The site on this bacterial DUF86 domain-containing protein posed a problem of mixed chemistry: a binder had to cover a largely helical surface where leucines and isoleucines lay among charged and polar side chains. Structures and outcomes alike came from computation, and nothing was measured at the bench.

Target sequence: MIASSDLGVITEKLILLRQYLGELSEIKDITFNYYMGNKIVKRGAERLLQLLVEVASDINGALLTMGDKTPPESYYESFIKAGKAGLIPDQLAKRLAPSSGLRNRIVHEYGEYKDSIVYKNIKSIHKNYSDYLRSINNYLQKKKI

Starting 64-residue minibinder: MMSPDDKAMIKFLREIVEEAKGGSDEAKERLEQVLLELMKRTKNEEMVRDLRDLILELINAMLD

Backbone model:
Amino acid sequence: MIASSDLGVITEKLILLRQYLGELSEIKDITFNYYMGNKIVKRGAERLLQLLVEVASDINGALLTMGDKTPPESYYESFIKAGKAGLIPDQLAKRLAPSSGLRNRIVHEYGEYKDSIVYKNIKSIHKNYSDYLRSINNYLQKKKI
Amino acid sequence: MMSPDDKAMIKFLREIVEEAKGGSDEAKERLEQVLLELMKRTKNEEMVRDLRDLILELINAMLD
């Protein structure tokens, strides 16, 4: 049995994840030229991608700790462990884990090369994190956690 | 465990959630917040899980 306060915290994070996906969805179909010419859109996309990685990793850590697993030491590890623990399918975990690399590029790189990489990943990030949210929902309901 | 009144409330909220699935995302978001507020005020663990599950249904409806 998970304590009710832990359920509330996890549910709040699931709501945040949904909100961020909704925001990302507003820009997932814009053209490359529009994206490259709009600094506010670039910063919004960059921040949303960072938030998605961070919030999903928080959810992974919370659920792994409740399952008596050791806390993950990195974003990458959190997704791999989530897959191994059955929170999400292993193939989805392998698609999500590289998101830590994209987050690192956003933090450390500048200019049009980084901008083009972020743009190219918006649709796949939106799809993969939507699949993540569906998988976590199914896990919670199926396990009656 | 859940009282008859608590069970009746969950049944009522489930009907509201089912109706909201056909509505706007804004209506679903408001219902999410109401359900989350109820979760924070509820001490019965079974009722907390039922409220959480209703929120999860709204989340899934907004993903599609």

The binder met the target through its second and third helices. Helix 2 crossed target Leu7, Thr11, Glu12, Ile15 and Arg18, while helix 3 ran from the target's chain ends toward its Leu133, Arg134 and Asn137. Every edit was made to the binder, and each design was built from and compared with the incumbent, the best design so far.

The first design changed Glu29 to Arg and Leu36 to Tyr, with essentially no predicted effect. In helix 2, Arg29 replaced a salt bridge to target Arg18 with contact between like charges. Tyr36 kept the leucine's contacts with target Thr11 and Glu12 and also reached Ile15, while binder Lys40 lost its salt bridge to that glutamate. Gains and losses may have cancelled, and the starting design remained the incumbent.

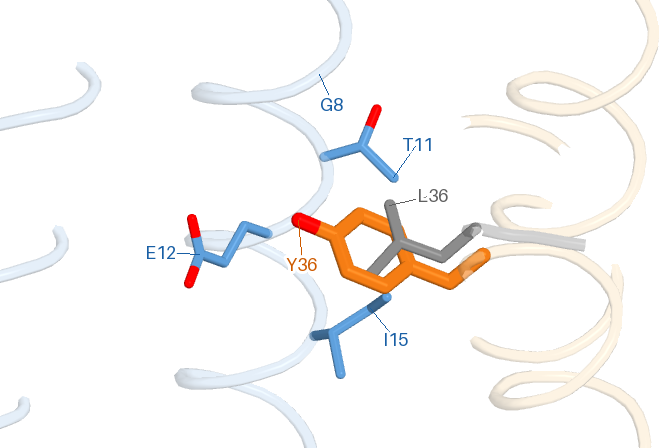
Leu36 to Tyr near target Gly8, Thr11, Glu12 and Ile15, with the old side chain gray, the new one orange and target residues blue. Here and below, any dashes link polar atoms that lie close in one sampled model; the description keeps to bonds found in a majority of the models.

Leu36 to Tyr with Ile59 to Asp was predicted to destabilize the complex greatly. Ile59, in helix 3, had lain against target Leu14, Ile15, Arg18 and Leu133. Aspartate formed a salt bridge with the arginine but abandoned the hydrophobic residues. Since Tyr36 had been tolerated before, the likelier cause was a charge placed in a greasy patch.

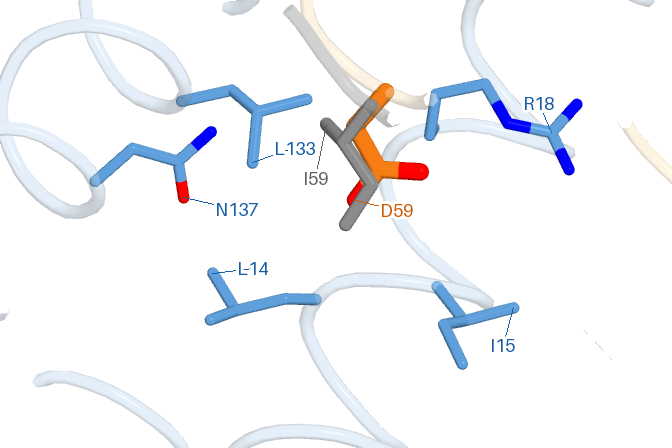
Ile59 to Asp among target Leu14, Ile15, Arg18, Leu133 and Asn137.

Arg52 to Met and Leu56 to Ile, both in helix 3, were together predicted to improve binding. Met52 gave up the arginine's contact with target Thr11 and its hydrogen bond to the Ile145 backbone, and settled against Leu140. Ile56 still touched target Asn137, Leu140 and Gln141, though the backbone hydrogen bond to Asn137 disappeared. Nonpolar packing may have outweighed the lost hydrogen bonds, but neither edit was tested alone. This design became the incumbent.

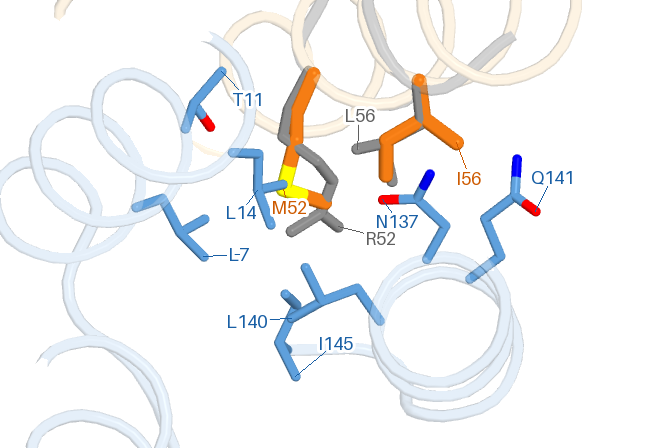
Arg52 to Met and Leu56 to Ile, with target Leu7, Thr11, Leu14, Asn137, Leu140 and Gln141.

For Leu36 to Ile with Leu63 to His, the predicted effect was strongly negative. Ile36 lost the contact with target Ile15 that leucine made in the incumbent. At the end of helix 3, His63 hydrogen-bonded to target Ser130 and stayed on Leu133 but left Arg134. The new polar bond apparently could not make up for poorer packing at one or both positions.

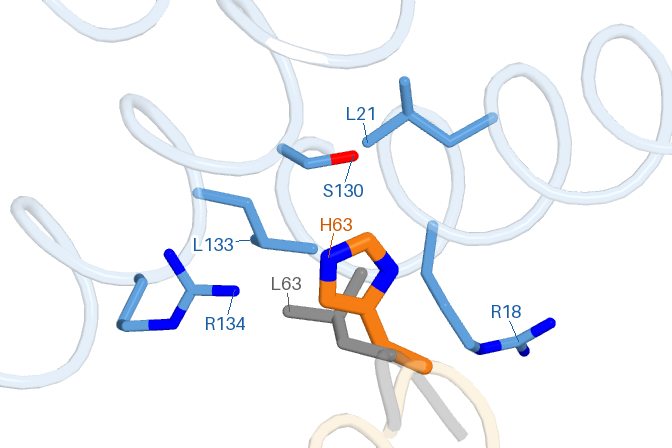
Leu63 to His beside target Ser130, Leu133 and Arg134.

The next design, Leu36 to Phe with Asp53 to Leu, was predicted to stabilize the complex. Phe36 covered target Thr11, Glu12 and Ile15 as leucine had, but with a broader face. In helix 3, Leu53 rested on target Gln141, which aspartate had only grazed. Binder Arg49 and Ile56 also gained contacts, although the Lys40 salt bridge was lost. Either edit could have helped by burying more nonpolar surface, and both were carried into the new incumbent.

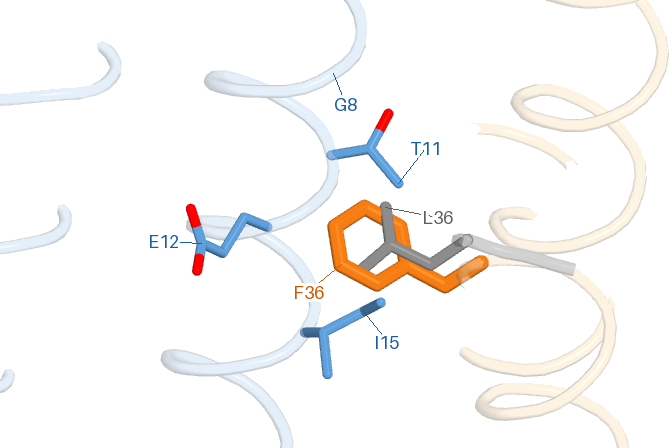
Leu36 to Phe against target Gly8, Thr11, Glu12 and Ile15.

Changing Asn60 to Gly and Leu63 to Glu was predicted to impair binding severely. Glycine removed the hydrogen bond from helix 3 to target Asn137, and it also tends to loosen helices. Glu63 touched target Leu133 but lost Arg134, forming no salt bridge despite its complementary charge.

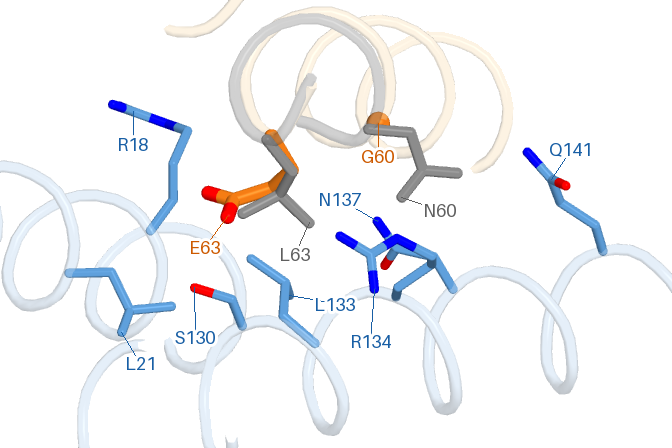
Asn60 to Gly and Leu63 to Glu, with target Leu133, Arg134 and Asn137.

Arg49 to Leu with Ile55 to His also had a large negative predicted effect. Early in helix 3, Arg49 had hydrogen-bonded to the backbone of target Ile2 and Ile145, near opposite ends of the chain. Leucine retained some packing but could not make those bonds. His55 still met target Thr11 and Ile15, though its polar ring may have suited them less than isoleucine did.

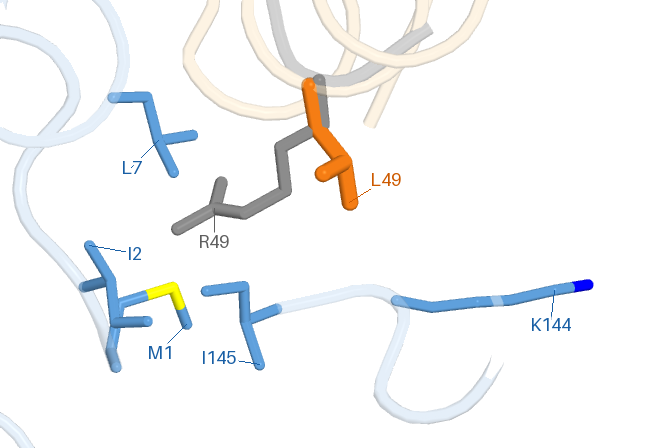
Arg49 to Leu near target Met1, Ile2, Leu7, Lys144 and Ile145.

Glu37 to Lys and Lys43 to Ser left predicted binding about the same. Neither position, the former in helix 2 and the latter in the following loop, held a lasting contact with the target before or after, which probably explained the indifference to charge. The incumbent stayed.

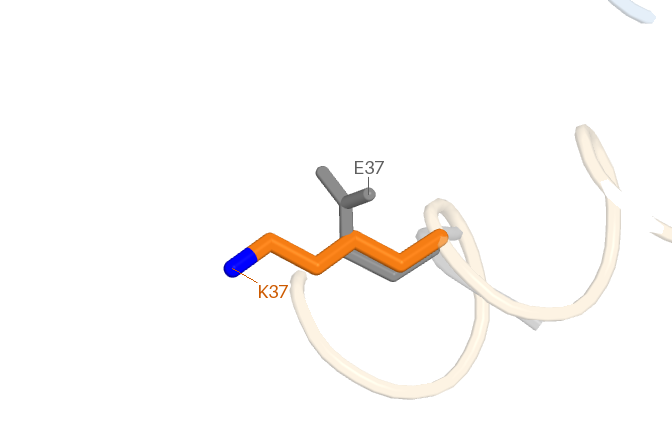
Glu37 to Lys, with no target residue close enough to draw.

The predicted effect of Val48 to Ala with Met62 to Ile was neutral. Near the start of helix 3, alanine drew back from target Ser4 and Leu7, while at the far end isoleucine took over the methionine's contact with target Arg18. The valine's packing seemed dispensable, but the edits were not kept.

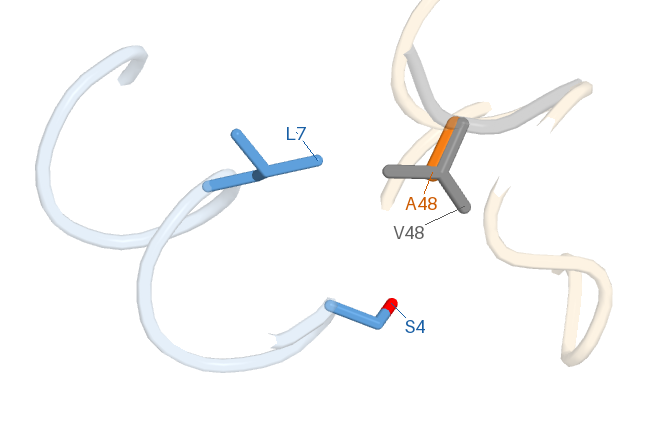
Val48 to Ala beside target Ser4 and Leu7.

Leu35 to Thr with Lys43 to Ser was predicted neither to stabilize nor to destabilize the complex appreciably. Like the loop residue, position 35 in helix 2 had no consistent partner on the target with either side chain. Binder Met52 and Leu53 picked up contacts, but the incumbent stood.

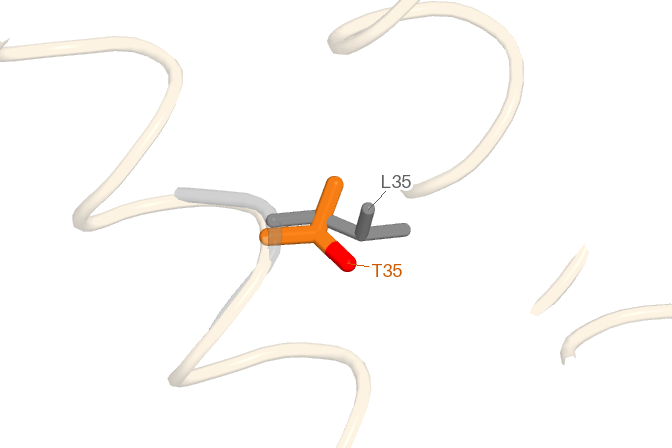
Leu35 to Thr, with no target residue within drawing range.

Glu29 to Asp with Leu63 to Tyr was predicted to destabilize the complex markedly. The shorter acid kept its salt bridge to target Arg18 but no longer packed against it. Tyr63 left target Leu133 for Arg18, Leu21 and Ser130, and binder Ile59 slipped off target Ile15. The bulky ring may have displaced the end of the helix.

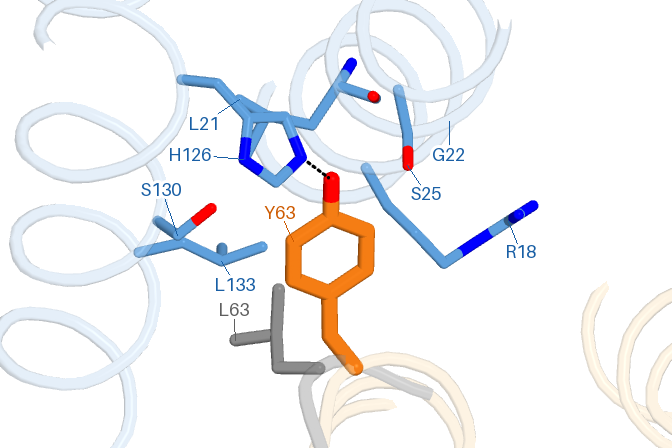
Leu63 to Tyr among target Arg18, Leu21, Ser130 and Leu133.

With Ile59 to Val and Asn60 to Met, the predicted effect was negative. Valine, one carbon shorter, no longer reached target Leu14 or Ile15. Met60 lay against target Arg134 and Asn137 but lost the asparagine's hydrogen bond. Both hydrophobic reach and polar pairing could have mattered.

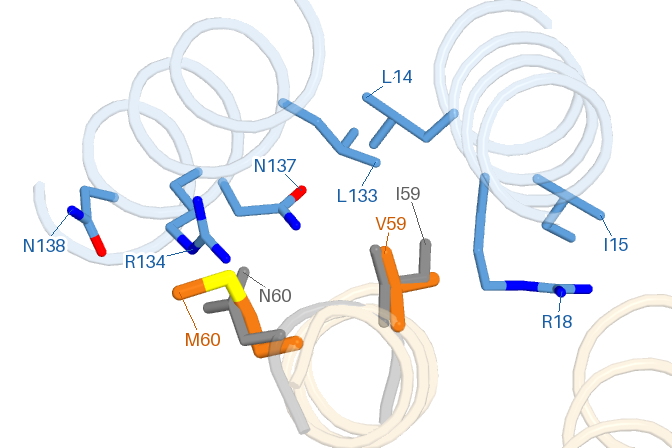
Ile59 to Val and Asn60 to Met, with target Leu14, Ile15, Arg18, Leu133, Arg134 and Asn137.

Glu32 to Met with Asn60 to His was predicted to impair binding. In helix 2, Glu32 had touched target Ile15 and formed a salt bridge with Arg18, whereas methionine merely brushed the arginine. His60 traded the hydrogen bond to target Asn137 for contact with Arg134. Each edit thus removed a matched polar interaction.

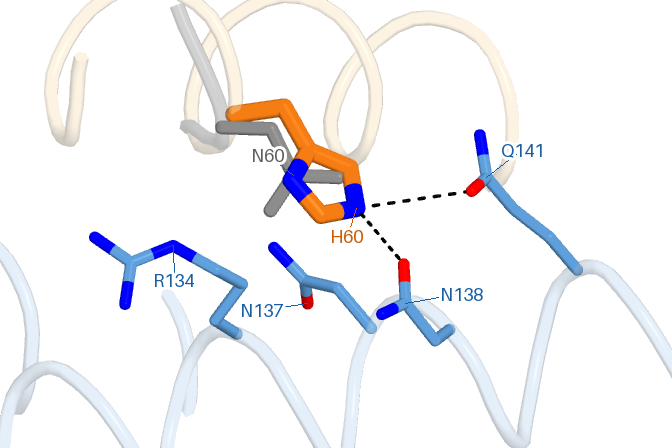
Asn60 to His near target Arg134, Asn137, Asn138 and Gln141.

Ile56 to Asp with Met62 to Gln had a strongly negative predicted effect. No reliable bound arrangement emerged, so the new contacts were unknown. Met62 had touched only target Arg18, whereas Ile56 had sat among target Leu14, Asn137, Leu140 and Gln141. Burying a carboxylate beside those leucines was the more plausible cause.

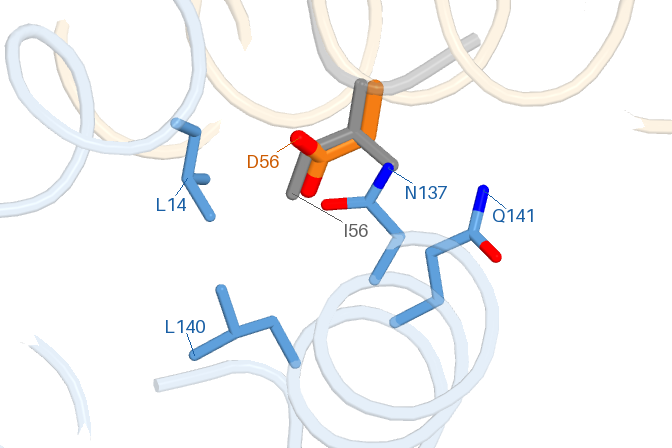
Ile56 to Asp overlaid on the incumbent's pose, with target Leu14, Asn137, Leu140 and Gln141.

Glu29 to Pro and Glu45 to Asp made little difference to predicted binding, and the incumbent was retained. Proline gave up the salt bridge to target Arg18, while Asp45, at the start of helix 3, gained a hydrogen bond to target Ser4. As in the first design, the Glu29 salt bridge looked expendable, perhaps because binder Glu32 remained to pair with the arginine.

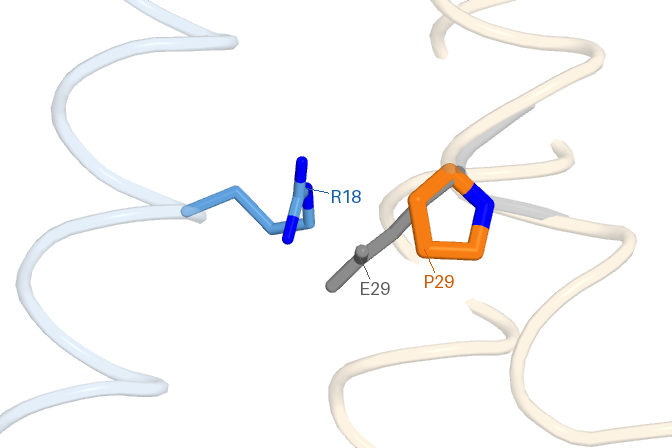
Glu29 to Pro beside target Arg18.

Glu32 to Ile with Met39 to Tyr was predicted to impair binding greatly. Ile32 kept target Ile15 but lost Arg18. Further along helix 2, Tyr39 hydrogen-bonded to the backbone of target Leu7 and Gly8 but gave up the methionine's contact with Thr11. Binder Val48 also lost its packing, suggesting that the ring crowded this end of the interface.

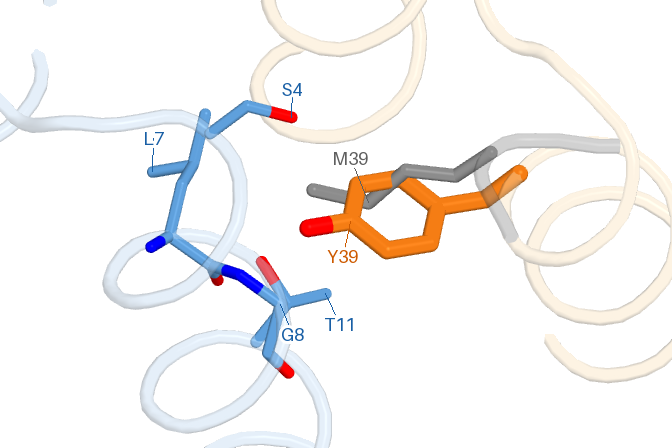
Met39 to Tyr against target Ser4, Leu7, Gly8 and Thr11.

Glu32 to Phe with Glu45 to Ala was predicted to destabilize the complex. Phe32 touched target Ile15 but not Arg18, and binder Glu29 also stopped packing on that arginine. Position 45 scarcely met target Ser4 with either side chain, so the lost Glu32 salt bridge was the likelier explanation.

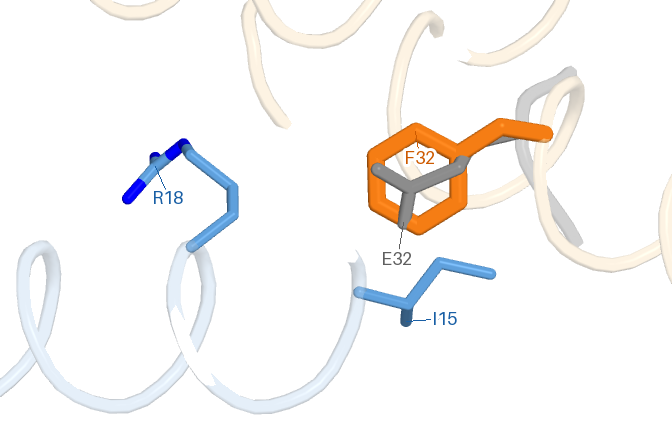
Glu32 to Phe near target Ile15 and Arg18.

The best design overall was the fifth, combining Leu36 to Phe, Arg52 to Met, Asp53 to Leu and Leu56 to Ile. It was predicted to bind better than the start, with a confidently modelled interface in which Met52 now lay against target Leu7 and Thr11.

Final sequence: MMSPDDKAMIKFLREIVEEAKGGSDEAKERLEQVLFELMKRTKNEEMVRDLMLLIIELINAMLD

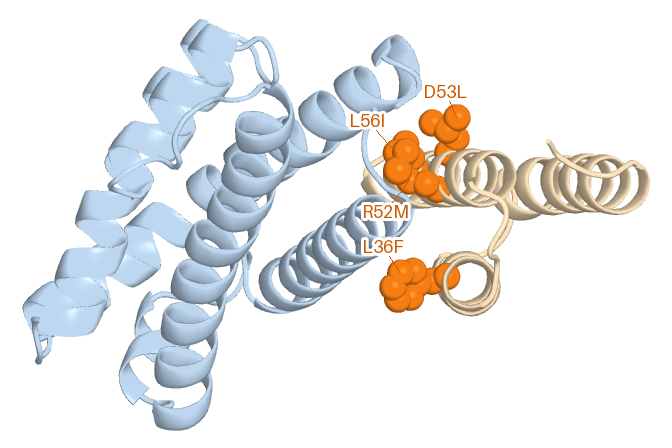
The final complex, with the target pale blue, the binder pale orange and side chains that differ from the start as orange spheres.

Because edits came in pairs, preferences at single positions remained inferences. The predictions favored a hydrophobic core on the binder: Ile56 and Ile59 over target Leu14 and its neighbours, Leu63 on target Leu133 and Arg134, and Phe36, Met39, Met52, Leu53 and Ile55 extending the cover. Around it they favored specific polar partners, namely binder Glu32 for target Arg18, Asn60 for target Asn137, and Arg49 for the backbone at the target's chain ends. Binder positions 29, 35, 37, 43, 45 and 48 appeared tolerant, as did a hydrophobic swap at 62. The predictions argued against acids at 56 or 59, a shorter side chain at 59, polar or aromatic replacements at 63, histidine at 55, tyrosine at 39, and trading the polar partners at 32, 49 and 60 for nonpolar contact.